The target was heat shock protein 15 from a Gammaproteobacteria bacterium.

Target sequence: MRVDKWLWVARFYKTRSRAKAAVLHGKVQVNGTPIKPAKEIQLGDLVSIKEEYFSREFTVQELREQRGSAKVAQTLYEETEESIARTKEAESRRKSNFDSVLRPRAKPSKSDRRALARLKRSGGRAD

Starting binder sequence: SSFYLAEILAKVADFNEEDQIDNVKGMIYDVAVANTPPEIAEKVAKQLSKIKTKEDLMDFIRRLRNGETGLLSKAIIEEIMRDVLELLRNQ

A model of the two together, with the target as the first chain:
């Protein structure tokens, strides 16, 4: 299934031509790679959509050919936990008047997240 | 109204991309879902799913304008025709 059609069926864009244009203009990535509108996607693919101030990321849950209701469209994808957290942080910064460099608060489970990040960096590189 | 039909059909006849067909199908569905009960909108979706070519789309638009789909009031059909024409004029 073409990514431009899926984006439209999933209701990320009002028209298929707008979905196609967004892909052509580099606002959409699949598995971390910029793609062409004709790129075919698969279940489990990670779709990233660039917004004005942040990007949102979604896992493809279903490949439906027909554009349906908004409720049906929401079943076609699942936003990643990282994307949800980034979106909430960006919204809090906008409400708090964006006038300064933010001072991040300590996050729960920092050790777990840092261990995961180190595993990714140490997968073949060391200082 | 009949003026809108002729212009819509002329523009659809000039289509050369699948996304142009889907833009019109999507506009028709979106107007239906906003203005009808869910069971009617699903029947409209089923009829739209049979449209594969621009000729299929032209035939459907003629039937819709003539009230031959049997699913939509005249007022909703007029809104669809107006919104489809606006979509096509801005492409």
């Amino acid at each position: 299934m073409r990514v431009d059609k899926w984006l439209w069926v999933a209701r990320f864009y009002k028209t298929r031509s707008r979905a196609k244009a967004a892909v052509l203009h580099g606002k959409v990535q699949v598995n971390g790679t910029p793609i062409k509108p004709a790129k075919e996607i698969q279940l489990g693919d990670l779709v990233s959509i660039k917004e004005e101030y942040f990007s949102r990321e979604f896992t493809v849950q279903e490949l439906r050919e027909q554009r349906g209701s908004a409720k049906v469209a929401q079943t076609l994808y699942e936003e990643t936990e990282e994307s949800i957290a980034r979106t909430k942080e960006a919204e809090s910064r906008r409400k708090s008047n964006f006038d300064s460099v933010l001072r991040p608060r300590a996050k729960p489970s920092k050790s777990d997240r840092r261990a995961l990040a180190r595993l990714k960096r140490s997968g073949g590189r060391a200082d | 109204s009949s003026f809108y039909l002729a212009e819509i059909l002329a523009k659809v006849a000039d289509f050369n991309e699948e996304d142009q067909i889907d833009n019109v199908k999507g506009m028709i569905y979106d107007v239906a879902v906003a203005n009808t009960p869910p069971e009617i909108a699903e029947k409209v979706a089923k009829q739209l799913s049979k449209i594969k070519t621009k000729e299929d789309l032209m035939d459907f638009i003629r039937r819709l304008r003539n009230g031959e789909t049997g699913l939509l009031s005249k007022a909703i059909i007029e809104e669809i025709m107006r919104d489809v024409l606006e979509l096509l004029r801005n492409q």

All structures and binding outcomes described here came from prediction rather than measurement.

## Candidate 1: positions 29, 30 and 45

The first candidate carried serine in place of the binder's Tyr29, tryptophan in place of Asp30 and glutamate in place of Ala45. In helix 2, Tyr29 had rested against the target's Gly68 and hydrogen-bonded to the Ser69 backbone, while Asp30 formed salt bridges with Arg11 and Arg67. Ala45, in helix 3, had grazed the target's Gln66.

Basically, these mutations pushed predicted binding sharply downward, and the starting design remained the parent sequence. No reliable complex emerged, perhaps because a ring and a charge were removed together from beside the target's loops.

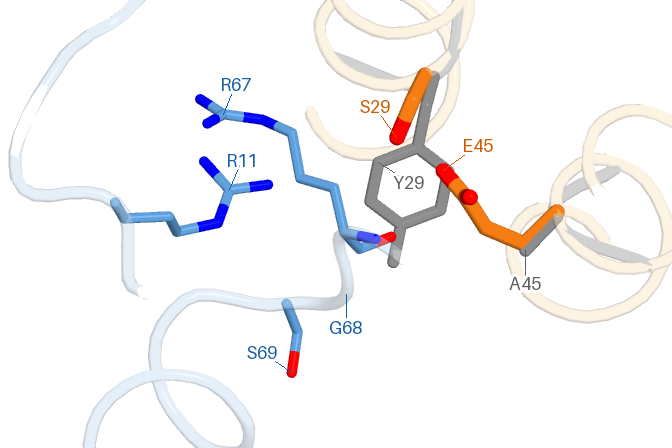
Serine in place of Tyr29 and glutamate in place of Ala45, overlaid on the parent pose near the target's Arg67, Gly68 and Ser69, with old side chains gray, new ones orange and target residues blue. In every panel, a dashed line is a polar contact in that particular model; the description keeps to bonds found in a majority of the models.

## Candidate 2: positions 17, 19 and 23

Aspartate was introduced in place of Glu17, leucine in place of Asp19 and aspartate in place of Asn23. Glu17, in a binder loop, had paired with the target's Lys20. In helix 2, Asp19 had lain against the target's Arg16 and hydrogen-bonded to Ser17, while Asn23 bonded to Ser17 and the backbone of both.

Predicted binding deteriorated greatly, and the mutations were discarded. The binder could not be placed with confidence. A shorter reach toward Lys20, or leucine in polar surroundings, may have contributed.

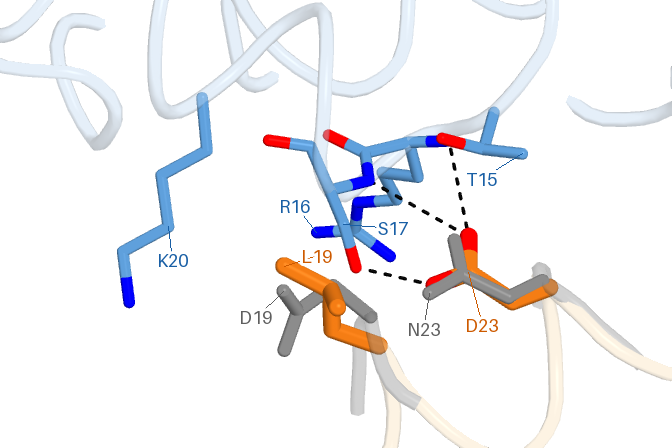
Aspartate in place of Asn23 and leucine in place of Asp19, near the target's Arg16, Ser17 and Lys20.

## Candidate 3: positions 17 and 29

Alanine in place of Glu17 accompanied phenylalanine in place of Tyr29, altering the binder's partners for the target's Lys20 and Gly68–Ser69 loop.

For this variant, modelled binding probably deteriorated, so the parent sequence stood. Ala17 made no lasting contact, and Phe29 still lay against Gly68 but lacked the hydroxyl that could bond to Ser69. Either polar loss might explain the decline.

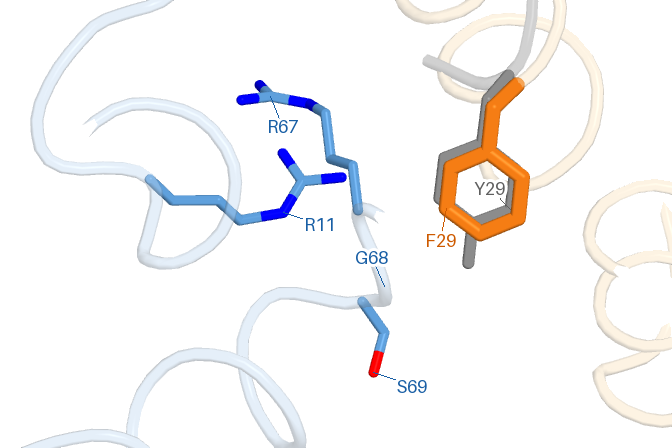
Phenylalanine in place of Tyr29, near the target's Arg67, Gly68 and Ser69.

## Candidate 4: positions 75 and 79

Helix 5 of the binder received glutamate in place of Ala75 and aspartate in place of Glu79. Neither original residue had touched the target consistently.

The variant's predicted engagement with the target likely faded, and it was set aside. The new residues also lacked stable contacts, leaving the decline unexplained by the interface.

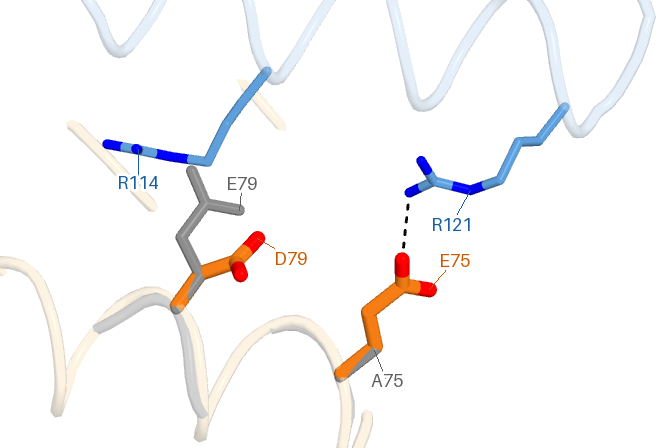
Glutamate in place of Ala75 and aspartate in place of Glu79, with the parent overlaid on the new pose and the target's Arg114 and Arg121 drawn.

## Candidate 5: positions 18 and 45

This candidate combined glutamine in place of Glu18 with glutamate in place of Ala45. Glu18, in helix 2, had lain against the target's Arg16 in a salt bridge, whereas Ala45 only brushed Gln66.

Together, the mutations drove predicted binding steeply downward, and neither was kept. Glu45 gained a salt bridge with the target's Arg64, but the neutral Gln18 scarcely reached Arg16. The new ion pair apparently could not replace the old one.

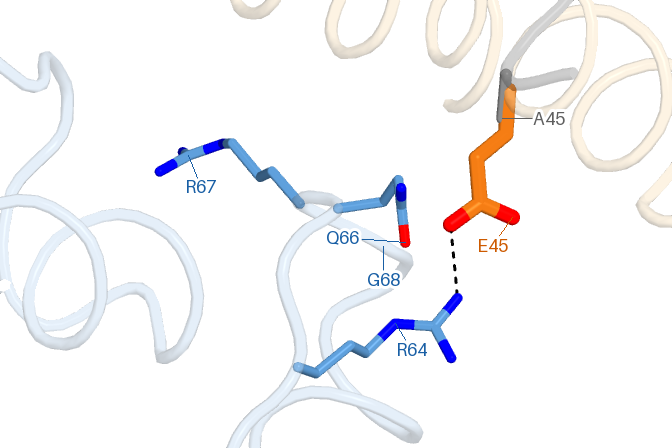
Glutamate in place of Ala45, near the target's Arg64, Gln66 and Arg67.

## Candidate 6: positions 29 and 30

Tryptophan in place of Tyr29 and tyrosine in place of Asp30 changed the binder residues that met the target's Gly68 and Ser69, and Arg11 and Arg67, respectively.

Modelled binding deteriorated severely, leaving the parent sequence unchanged. No dependable arrangement was found. Tyrosine could not supply a charge for the arginines, and the larger rings may have crowded the site.

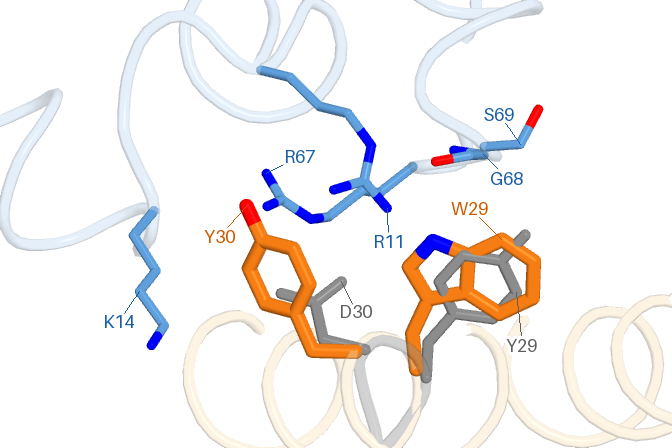
Tryptophan in place of Tyr29 and tyrosine in place of Asp30, overlaid on the parent pose near the target's Arg11, Arg67 and Gly68.

## Candidate 7: positions 3, 11 and 19

The binder received tyrosine in place of Phe3, tyrosine in place of Lys11 and serine in place of Asp19. The first two, in helix 1, had no persistent target contact, while Asp19 met the target's Arg16 and Ser17.

For this variant, predicted binding fell heavily, and nothing was carried forward. The complex was too uncertain to interpret. Serine may have offered Arg16 too little surface, or the tyrosines may have disturbed the binder's fold.

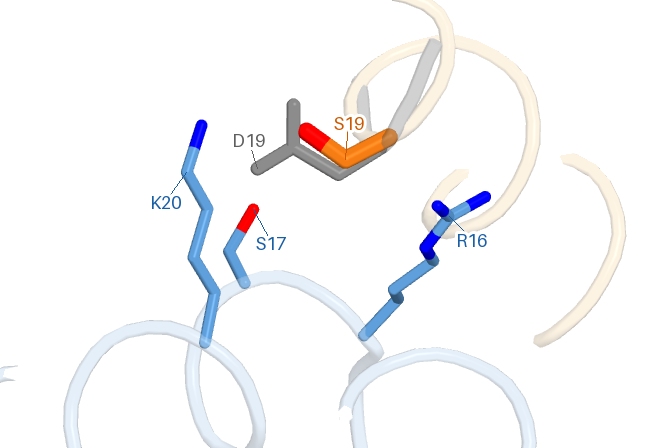
Serine in place of Asp19, overlaid on the parent pose near the target's Arg16, Ser17 and Lys20.

## Candidate 8: positions 23 and 26

Aspartate in place of Asn23 was paired with lysine in place of Gly26. Asn23 had hydrogen-bonded to the target's Arg16–Ser17 segment, and Gly26, a turn further along helix 2, had lightly touched Trp8 and Arg67.

The variant's expected engagement faded markedly, and it was rejected. No credible binding geometry remained. A long, positive side chain near the target's Arg67 could plausibly have caused both crowding and repulsion.

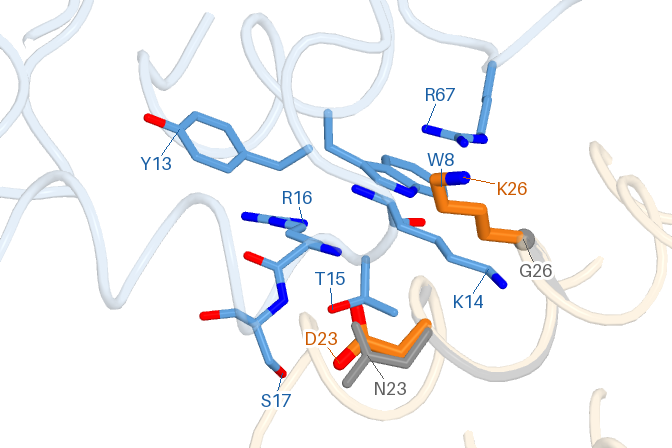
Aspartate in place of Asn23 and lysine in place of Gly26, overlaid on the parent pose near the target's Trp8, Arg16, Ser17 and Arg67.

## Candidate 9: positions 22, 29 and 30

The mutations were glutamate in place of Asp22, serine in place of Tyr29 and methionine in place of Asp30. Asp22, in helix 2, had nestled against the target's Trp8 and Arg16, forming a salt bridge with the latter. Tyr29 had met the target's Gly68 and Ser69, and Asp30 its Arg11 and Arg67.

In essence, the mutations pushed predicted binding far downward, so the parent sequence was retained. The binder had no well-defined placement. Glutamate preserved the charge at position 22, which cast suspicion on the lost ring and acid at 29 and 30, although its extra length could also have mattered.

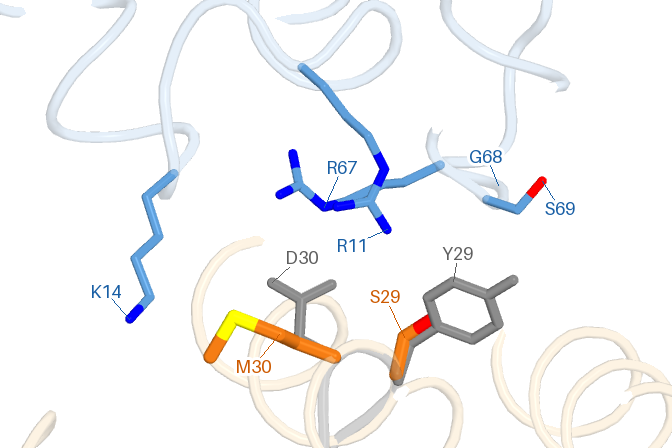
Methionine in place of Asp30 and serine in place of Tyr29, overlaid on the parent pose near the target's Arg11, Arg67 and Gly68.

## Candidate 10: positions 22, 30 and 87

Serine in place of Asp22 and serine in place of Asp30 came with histidine in place of Leu87. The aspartates had paired with the target's Arg16, Arg11 and Arg67, while Leu87, in helix 5, skimmed its Thr15.

Predicted binding deteriorated drastically, and the candidate was dropped. No trustworthy complex formed, probably because neutral serines could not offset the arginines' charge.

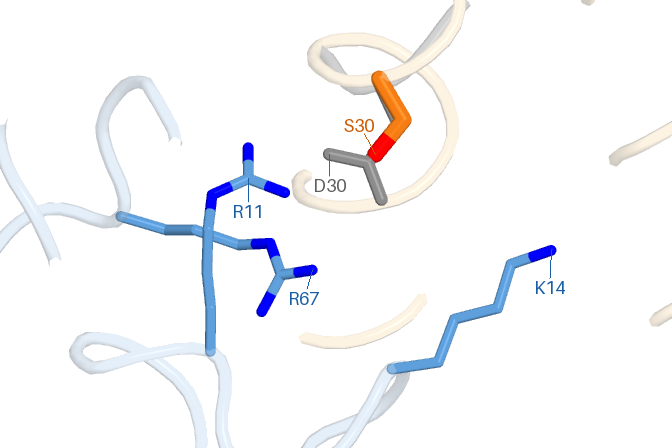
Serine in place of Asp30, overlaid on the parent pose near the target's Arg11, Lys14 and Arg67.

## Candidate 11: positions 14, 23 and 45

This candidate carried glycine in place of Asp14, aspartate in place of Asn23 and glutamine in place of Ala45. Asp14, in helix 1, had no regular target contact. Asn23 had bonded to the target's Arg16–Ser17 segment, and Ala45 had grazed its Gln66.

For this variant, modelled binding probably improved, and it became the parent sequence with all three mutations. Gly14 remained uninvolved, Asp23 kept the hydrogen bonds while settling against Ser17, and Gln45 bonded to the target's Arg67 backbone. A carboxylate suits backbone amides at the start of a helix, where Arg16 and Ser17 lay, but no mutation could be credited alone. The declines in candidates 2 and 8 now seemed attributable to the mutations accompanying Asp23.

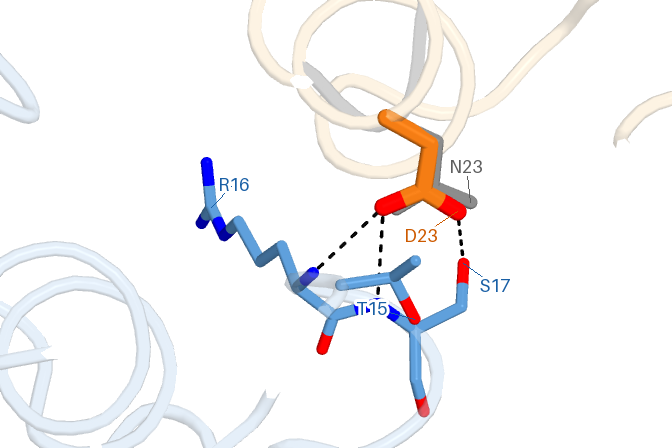
Aspartate in place of Asn23, near the target's Thr15, Arg16 and Ser17.

## Candidate 12: positions 19, 23 and 27

Helix 2 received glycine in place of Asp19, serine in place of Asp23 and glutamine in place of Met27. Both aspartates had engaged the target's Arg16 and Ser17, and Met27 had brushed its Lys14.

The variant's predicted engagement faded sharply, and candidate 11 remained the parent sequence. Its position on the target was unresolved. The smaller residues may have dismantled the hydrogen bonding around Ser17, and glycine may have loosened the helix.

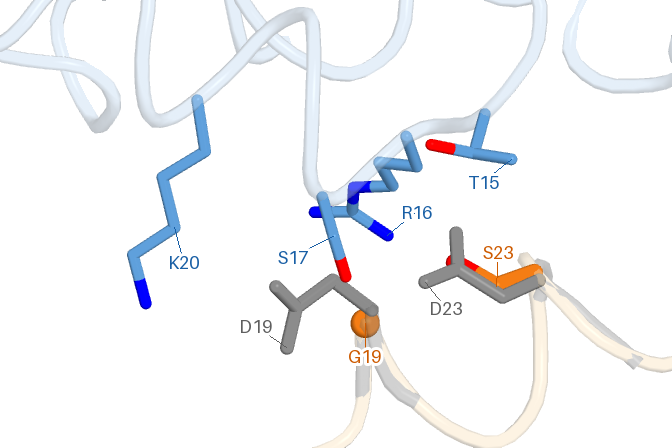
Serine in place of Asp23 and glycine in place of Asp19, overlaid on the parent pose near the target's Arg16 and Ser17.

## Candidate 13: positions 19, 22 and 87

Glutamine in place of Asp19 and glutamine in place of Asp22 joined asparagine in place of Leu87. Asp19 had contacted the target's Arg16 and Ser17, Asp22 its Trp8 and Arg16, and Leu87, marginally, its Thr15.

These mutations sent predicted binding steeply downward and were not retained. No convincing complex was obtained. Loss of the Asp22 salt bridge was a plausible cause, as was the greater length of the glutamines.

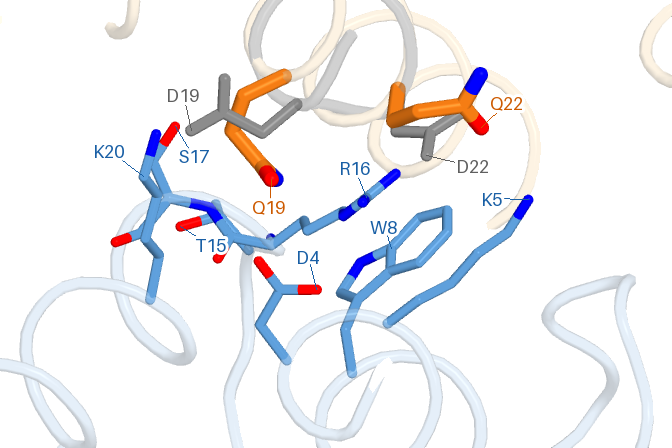
Glutamine in place of both Asp22 and Asp19, overlaid on the parent pose near the target's Trp8, Arg16 and Ser17.

## Candidate 14: positions 29 and 45

Asparagine in place of Tyr29 was combined with arginine in place of Gln45. Both original residues had faced the same target loop, Tyr29 at Gly68 and Ser69, and Gln45 at the Arg67 backbone.

Computed binding deteriorated greatly, so the parent sequence stood. Asn29 bonded to the Arg67 backbone and Arg45 leaned on Gln66, but the binder shifted and its Glu18 no longer lay against the target's Arg16. The missing ring, or added positive charge near a basic loop, may have displaced it.

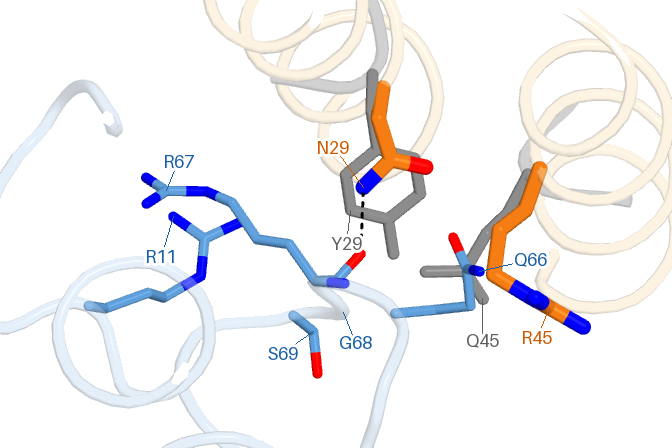
Asparagine in place of Tyr29 and arginine in place of Gln45, near the target's Gln66, Arg67 and Gly68.

## Candidate 15: positions 19 and 45

The binder received threonine in place of Asp19, which had met the target's Arg16 and Ser17, and asparagine in place of Gln45, which had bonded to the Arg67 backbone.

For this variant, predicted binding probably improved, and both mutations entered the parent sequence. Thr19 fitted against Arg16 and Ser17 without the former hydrogen bond. Asn45 kept the Arg67 bond and lay against the target's Gln66, bonding to it through both side chain and backbone. The binder's Asp22 also gained a salt bridge with the target's Lys5. The shorter amide may have matched the loop more closely, although threonine's contribution could not be separated.

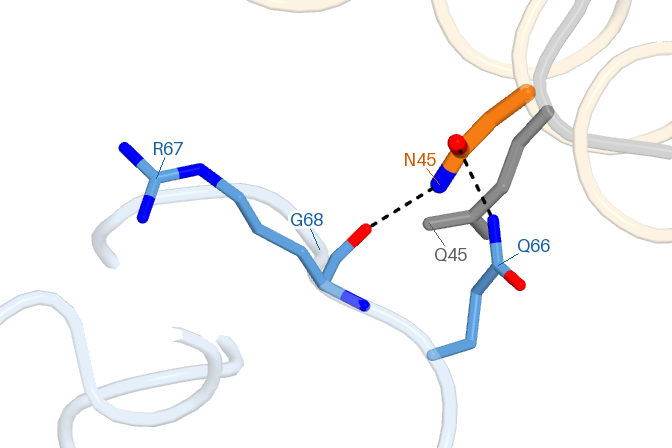
Asparagine in place of Gln45, near the target's Gln66, Arg67 and Gly68.

## Candidate 16: positions 22 and 30

Serine in place of Asp22 accompanied proline in place of Asp30. Asp22 had paired with the target's Lys5 and Arg16 while touching Trp8, and Asp30 had paired with Arg11 and Arg67.

The variant's modelled engagement faded severely, and candidate 15 remained the parent sequence. No secure placement was found, consistent with the loss of both charges and possible distortion of helix 2 by proline.

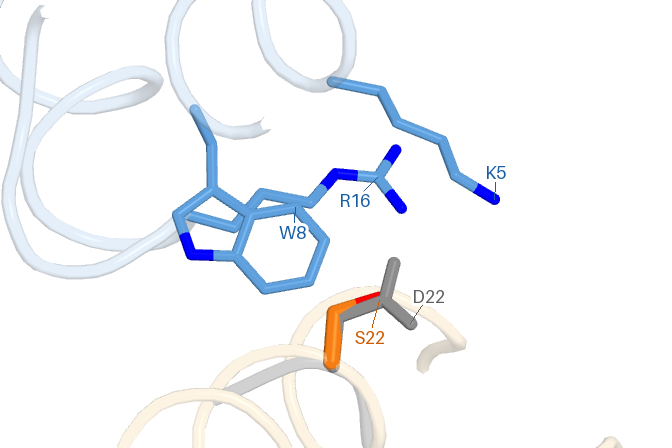
Serine in place of Asp22, overlaid on the parent pose near the target's Lys5, Trp8 and Arg16.

## Candidate 17: positions 18 and 49

This candidate carried valine in place of Glu18, by then salt-bridged to the target's Lys5 and Arg16, and arginine in place of Ser49, a helix 3 residue that had skimmed Gln66.

The mutations pushed predicted binding far downward and were discarded. Val18 only grazed Arg16, while Arg49 pressed against Gln66. The binder shifted, losing the Asp22 salt bridge to the target's Lys5 and the bond from its own Asn45 backbone to Gln66. As in candidate 5, removing the acid at position 18 was a likely contributor, though Arg49 may also have crowded the loop.

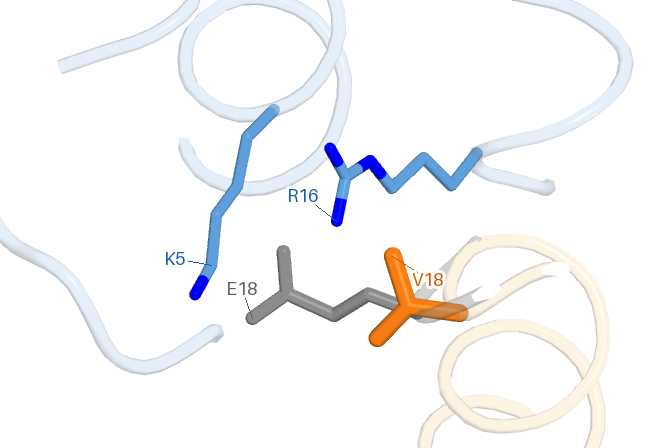
Valine in place of Glu18, near the target's Lys5 and Arg16.

## The resulting design

Candidate 15 was the best design overall, with a confidently modelled interface and predicted binding far better than at the start. It carried glycine in place of Asp14, threonine in place of Asp19, aspartate in place of Asn23 and asparagine in place of Ala45.

Final binder sequence: SSFYLAEILAKVAGFNEETQIDDVKGMIYDVAVANTPPEIAEKVNKQLSKIKTKEDLMDFIRRLRNGETGLLSKAIIEEIMRDVLELLRNQ

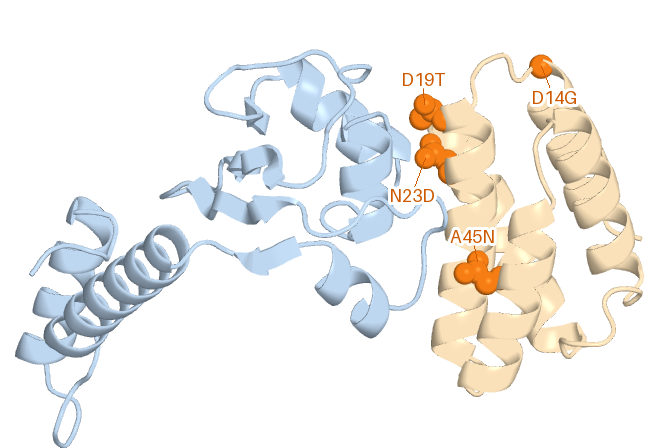
The final complex, with the target pale blue, the binder pale orange and side chains differing from the start shown as orange spheres.

The predictions favored an acidic face on and beside helix 2, matched to the target's basic residues. The binder's Glu17 paired with the target's Lys20, Glu18 and Asp22 with Lys5 and Arg16, and Asp30 with Arg11 and Arg67. At the target's Arg16 and Ser17, they favored a short hydrogen-bond acceptor such as aspartate at position 23, with compact threonine at 19. Along the target's Gln66–Ser69 loop, they favored tyrosine's ring and hydroxyl at 29 and a neutral amide at 45, asparagine in the best design.

Because mutations always came in groups, these preferences remained inferences. The predictions argued against removing the acids at 18, 22 or 30, replacing Tyr29, or placing long, positive side chains at 26, 45 or 49.